Client: The target is a TlpA family protein disulfide reductase from Actinomycetota.

Target sequence: MHRRAIAVTTLVGCLLAACSSGKASPFFIRLSGRMPAVSGTTLLGESFGSADYTGKIVVVNFWNYDCPPCRQEQPVLQADWASLRSKGVSFVGVMFVGGVPAWPGDQAAARAYLQQFGVTYPVLVDDHSSIARSFAIQGIPTTVIADGNGQLRFRVLGRVRSGQLEQLINELG

Starting minibinder: MPRIFSYEAVLPFLQFMREEGFLDDEFVTLASVYADAKADPERIDERFEEFAREYFGGRRRVAERAIRAYRRYMREVRR

Modelled complex:
């Protein structure tokens, strides 16, 4: 009694789906392994460390204020933070500085950015790329999601789209 | 100094490669290969092939699949 659905319906659906823009959606991959430690001093001068995320789902966003798609996603990230923070989800931004090409690190400009976009989650400056290296970051924006047991689960390559983080986090149960 | 590219510059390529059936653990490498090849646009085809073989290392079948898929992608882009 447990036969799978018939391929004929799938063929018709595939032709119709090929006309839709579903493949224009944001790109993510699944991860495994222990989340690297994230710690440091925020742009506002506060300490941030494991006590801020242990036991929680953690969203780690790698960005820079001179990155146009990073700016484009910022309102989505802030809205997601406002919605998810009361549900036991921790956010931390990690501003990448330096590298090739050289991403700028003017902290006054970075603070102005936070004010402009109303960013209220913690943001660290990764002056020596140590956090980015530990996460093997190769491009920005990149957003990493770890579960409440400190295990990596998802990596969004490119900007986060509306509804995406909530959908991915819901998969974690 | 780590190389950090803009993902948006490579996303159309990554979407094409997902449709070609590449796996999650291959996309980070594909993104780096294509991003680095784009840094030398006059020699992009040669650079892609060179970097695909280098970055995939001993996974030669994946590298050659990537090169063939890249050629299909570029034919679409250049139309």
């Amino acid at each position: 009694m447990h036969r799978r659905a018939i391929a004929v319906t799938t063929l018709v659906g595939c032709l119709l789906a090929a006309c839709s823009s579903g493949k224009a959606s944001p790109f993510f991959i699944r991860l495994s392994g222990r989340m690297p430690a994230v710690s440091g001093t925020t742009l506002l001068g506060e300490s941030f460390g494991s006590a801020d995320y242990t036991g929680k789902i953690v969203v780690v966003n790698f960005w820079n204020y001179d990155c146009p798609p990073c700016r484009q996603e910022q309102p989505v990230l802030q809205a997601d933070w406002a919605s998810l923070r009361s549900k036991g989800v921790s956010f931390v931004g990690v501003m990448f500085v330096g590298g090739v090409p050289a991403w700028p690190g003017d902290q006054a400009a970075a603070r102005a950015y936070l004010q402009q976009f109303g960013v209220t989650y913690p943001v660290l400056v990764d002056d020596h790329s140590s956090i980015a290296r530990s996460f093997a970051i190769q491009g920005i924006p990149t957003t990493v999601i770890a579960d409440g047991n400190g295990q990596l689960r998802f990596r969004v390559l490119g900007r986060v789209r509306s509804g995406q983080l909530e959908q991915l986090i819901n998969e974690l149960g | 100094m780590p190389r950090i590219f803009s993902y948006e510059a490579v996303l159309p390529f990554l979407q094409f490669m997902r449709e070609e059936g590449f796996l999650d653990d291959e996309f980070v490498t594909l993104a780096s290969v294509y991003a680095d090849a784009k840094a030398d646009p006059e020699r992009i085809d040669e650079r892609f092939e060179e970097f695909a073989r280098e970055y995939f290392g001993g996974r030669r079948r994946v590298a050659e699949r990537a090169i063939r898929a890249y050629r299909r992608y570029m034919r679409e882009v250049r139309r």

Consultant: The structures and binding changes discussed here are all predicted, not measured.

Client: The first trial changes E to Q at position 8, in the binder's first helix. Is predicted binding weaker or stronger?

Consultant: Weaker, so E8 stays. Both side chains rest against target P69, but glutamine loses the hydrogen bond to target R159's backbone. A charged carboxylate probably makes the better acceptor there.

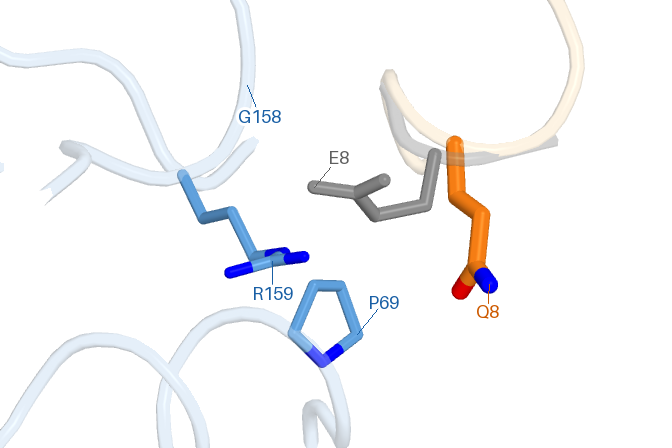
E to Q at position 8, with the old side chain gray, the new one orange, and target P69, G158 and R159 blue. Here and below, any dashes link polar atoms that lie close in one sampled model; the description keeps to bonds found in a majority of the models.

Client: What affinity change is expected from L to F at position 14, in the same helix?

Consultant: A decrease. The ring keeps leucine's contact with target F27 and reaches target L157, but binder V28 loses its packing against target Q138. The extra bulk may disturb the fit.

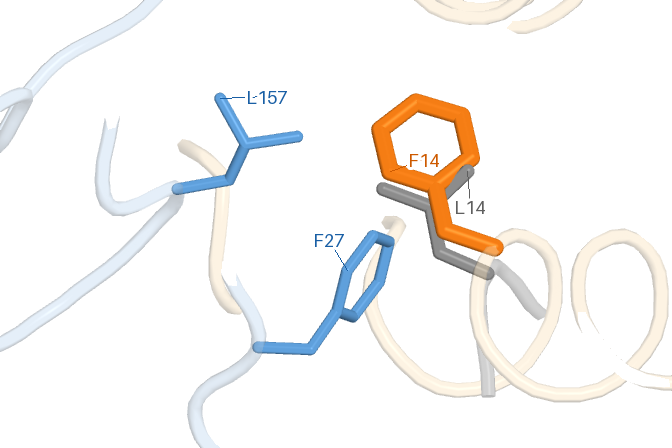
L to F at position 14, with target F27 and L157.

Client: With V to N at position 28, in the second helix, is the modelled binder stronger or weaker than the best design so far?

Consultant: Weaker. Asparagine touches target Q138 as valine does, and adds a hydrogen bond involving backbone. That may not repay the cost of stripping water from an amide.

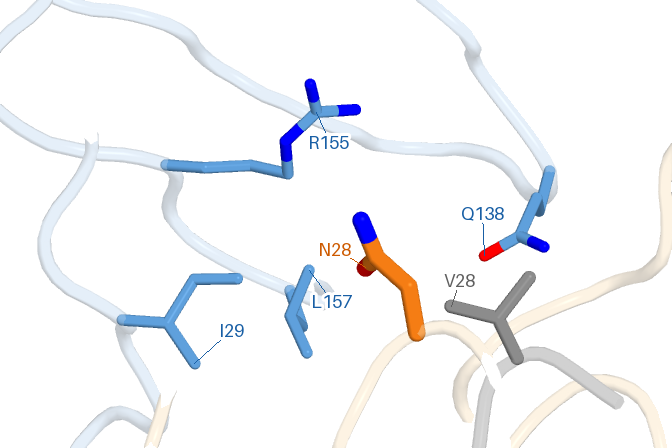
V to N at position 28, with target I29, Q138, R155 and L157.

Client: Weaker or stronger in the predictions: S to N at position 6, in the opening loop?

Consultant: Stronger, and N6 is carried forward. Either residue only grazes target P69 and I140. The benefit may be indirect: binder E8 gains a salt bridge to target R161, and binder L11 meets target L157.

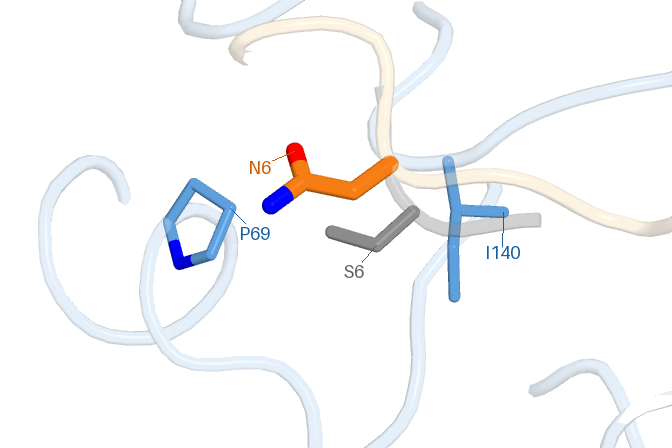
S to N at position 6, with target P69 and I140.

Client: How is affinity expected to respond to E to K at position 8?

Consultant: With a large decrease. In the best design so far, E8 touches target P69, bonds to R159's backbone and forms salt bridges with R159 and R161. The lysine variant cannot be placed reliably, plausibly because those target arginines repel its positive charge.

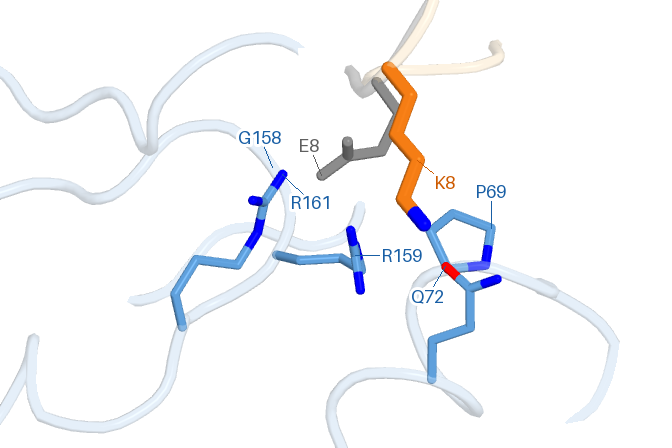
E to K at position 8, overlaid on the earlier design's pose, with target P69, R159 and R161.

Client: Does N to Y at position 6 give a stronger or weaker predicted binder?

Consultant: Neither, it is about on par, so N6 stays. Where asparagine hardly reaches the target, tyrosine lies against its C67, P68, P69 and W103. However, binder E8 loses its salt bridge to target R161, which may cancel the gain.

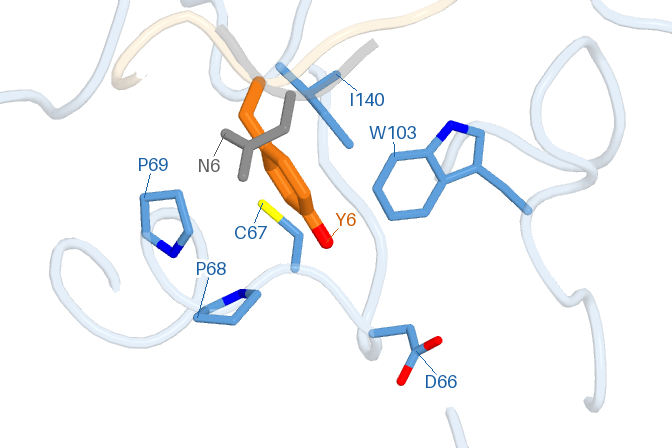
N to Y at position 6, with target C67, P68, P69 and W103.

Client: Weaker or stronger, as modelled: G to M at position 21, in the loop after the first helix?

Consultant: Much weaker. Neither residue has a lasting contact with the target, so the interface doesn't explain it. Perhaps the turn needs backbone angles that glycine adopts more easily.

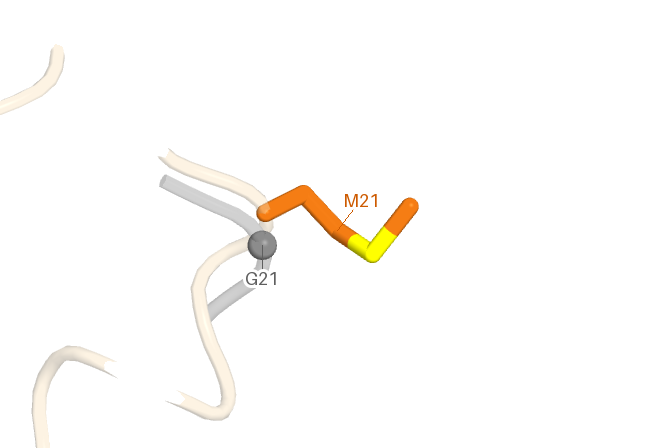
G to M at position 21, with the old binder overlaid on the new pose and no target residue near enough to draw.

Client: What is the expected affinity change for F to R at position 5, in the opening loop?

Consultant: An increase, so R5 joins N6. Phenylalanine touches target Q138 and G139, its backbone pairing with those of Q138 and I140. Arginine instead lies against target P101 and W103 and bonds to P101's backbone. Binder R3 gains a backbone bond to target Q138, while binder I4 loses its bonds to target V100 and W103, so the benefit may reflect the whole loop rearranging.

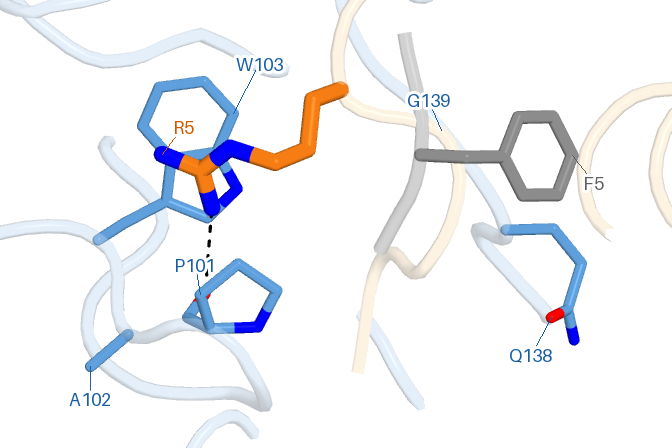
F to R at position 5, with target P101, W103, Q138 and G139.

Client: Is Y to T at position 7, in the first helix, predicted to bind more strongly or weakly than the best design so far?

Consultant: Far more weakly. Tyrosine spreads over target G139, I140, L157 and G158, with a backbone bond to I140. The variant has no dependable bound arrangement; threonine is probably too small to cover that patch.

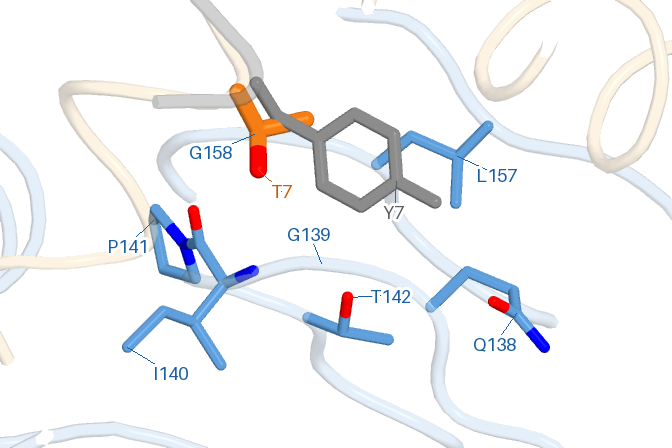
Y to T at position 7, overlaid on the earlier design's pose, with target G139, I140, L157 and G158.

Client: Weaker or stronger by prediction: Q to H at position 15, further along that helix?

Consultant: Much weaker, and how the variant docks is uncertain. Glutamine only brushes target P26 and F27, so its contacts don't account for so large a drop.

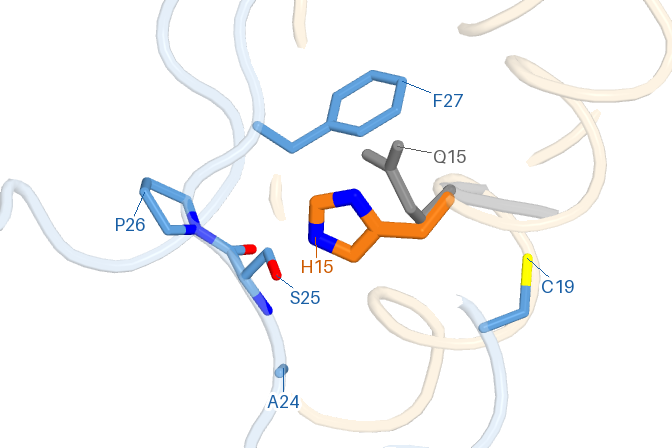
Q to H at position 15, overlaid on the earlier design's pose, with target S25, P26 and F27.

Client: What is the computed effect on affinity of R to S at position 18, also in the first helix?

Consultant: A large decrease. Arginine lies along target F27 and hydrogen-bonds to target F28's backbone. Serine is presumably too short for either role, and no convincing placement emerges.

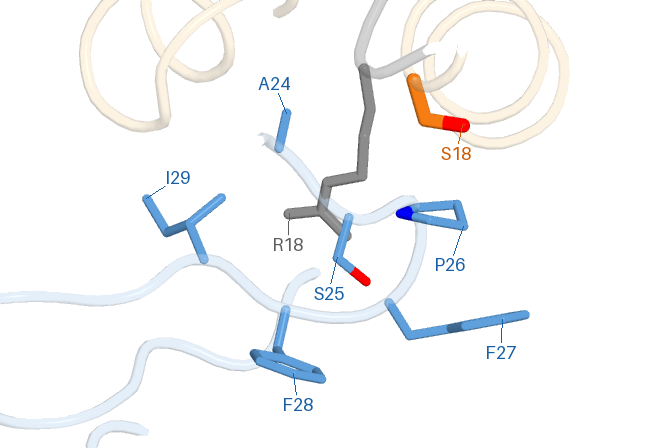
R to S at position 18, with target F27 and F28.

Client: Does F to L at position 27, in the binder's second helix, strengthen or weaken modelled binding?

Consultant: It weakens it. The binder's phenylalanine touches both target F27 and I29, whereas leucine loses I29. The binder also shifts, and its R3 and I4 lose backbone bonds to target Q138. The larger ring seems to help hold the orientation.

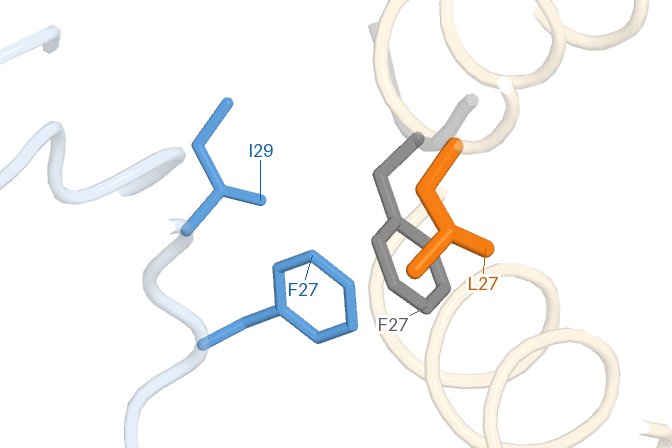
F to L at binder position 27, with target F27 and I29.

Client: Weaker or stronger, as computed: R to Q at position 5?

Consultant: Weaker, so R5 stays. Glutamine restores this position's backbone bonds to target Q138 and I140 but gives up target P101 and W103. Binder R3 and I4 also lose their backbone bonds to Q138, and the exchange apparently costs more than it returns.

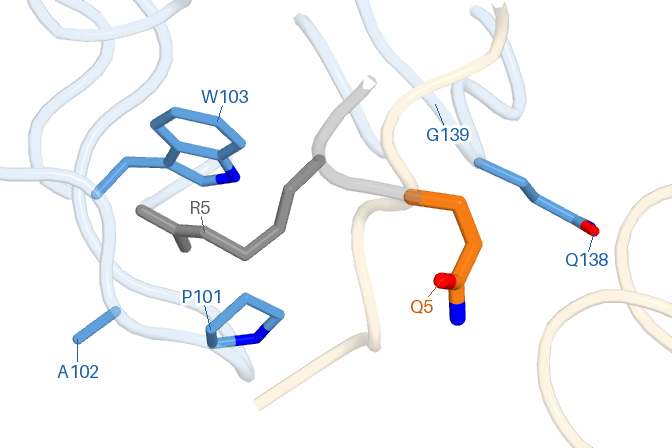
R to Q at position 5, with target P101, W103 and Q138.

Client: What affinity change is expected from Q to E at position 15?

Consultant: A decrease, although glutamate hydrogen-bonds to target S25's backbone where glutamine only skims target P26 and F27. The contacts leave this unexplained; partly burying a charge is one possible cost.

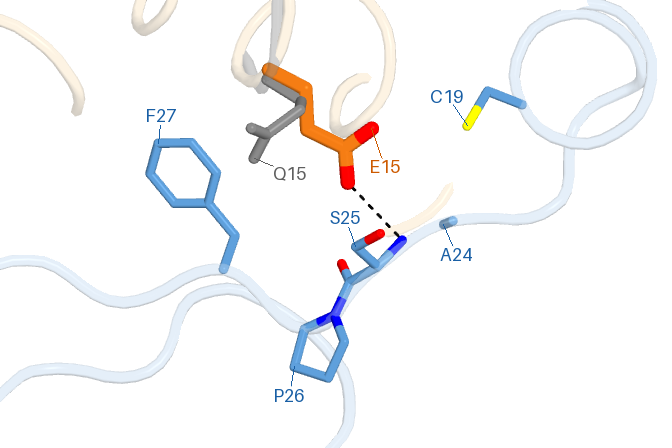
Q to E at position 15, with target S25, P26 and F27.

Client: With R to V at position 5, is predicted binding stronger or weaker than for the best design so far?

Consultant: Stronger, and V5 is kept. It trades arginine's contacts with target P101 and W103 for backbone bonds to target Q138 and I140, plus packing against Q138. Binder I4 settles against target F96 and W103 and regains its backbone bond to target V100. Phenylalanine and glutamine make the same backbone bonds as valine, so those alone can't explain the gain. Valine's branched side chain may favor the extended shape that such pairing needs.

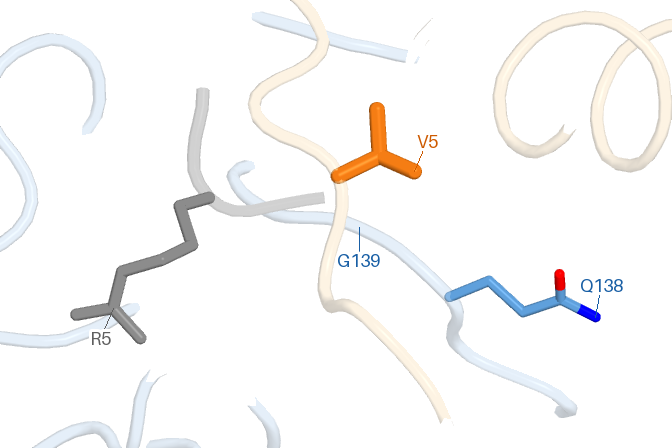
R to V at position 5, with the old binder overlaid on the new pose, beside target Q138 and G139.

Client: Which design is best overall?

Consultant: The one carrying F to V at position 5 and S to N at position 6. Its predicted binding is far better than the starting design's, and its interface is modelled with confidence.

Final sequence: MPRIVNYEAVLPFLQFMREEGFLDDEFVTLASVYADAKADPERIDERFEEFAREYFGGRRRVAERAIRAYRRYMREVRR

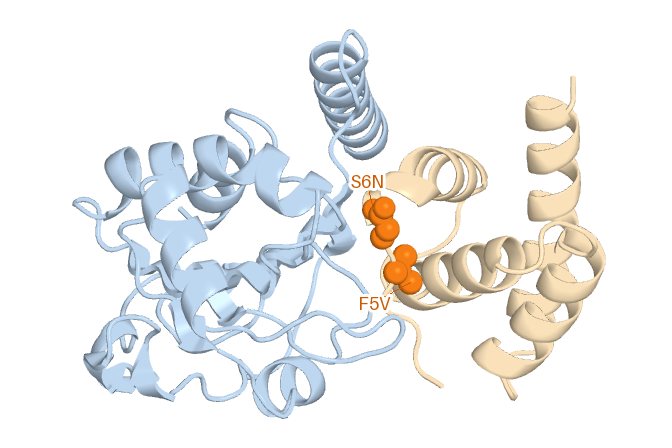
The final complex, with the target pale blue, the binder pale orange, and the changed side chains V5 and N6 as orange spheres.

Client: What does this target want from a binder?

Consultant: The predictions favor an opening loop that pairs with the backbone of target Q138 and I140, with hydrophobic I4 against target F96 and W103. Valine fares best of the residues tried at position 5, and asparagine or tyrosine suits position 6.

In the first helix, they favor a large aromatic at 7 over target G139, I140 and L157, an acid at 8 facing target R159 and R161, and a long hydrogen-bond donor at 18 reaching target F28's backbone. Target F27 is surrounded by the binder's L11, L14, R18 and F27, the last also covering target I29.

They disfavor neutralizing or reversing the charge at binder position 8, shrinking 7, 18 or 27, and placing phenylalanine at 14, histidine or glutamate at 15, or asparagine at 28. They also strongly prefer glycine to methionine at 21, even though it lies away from the interface.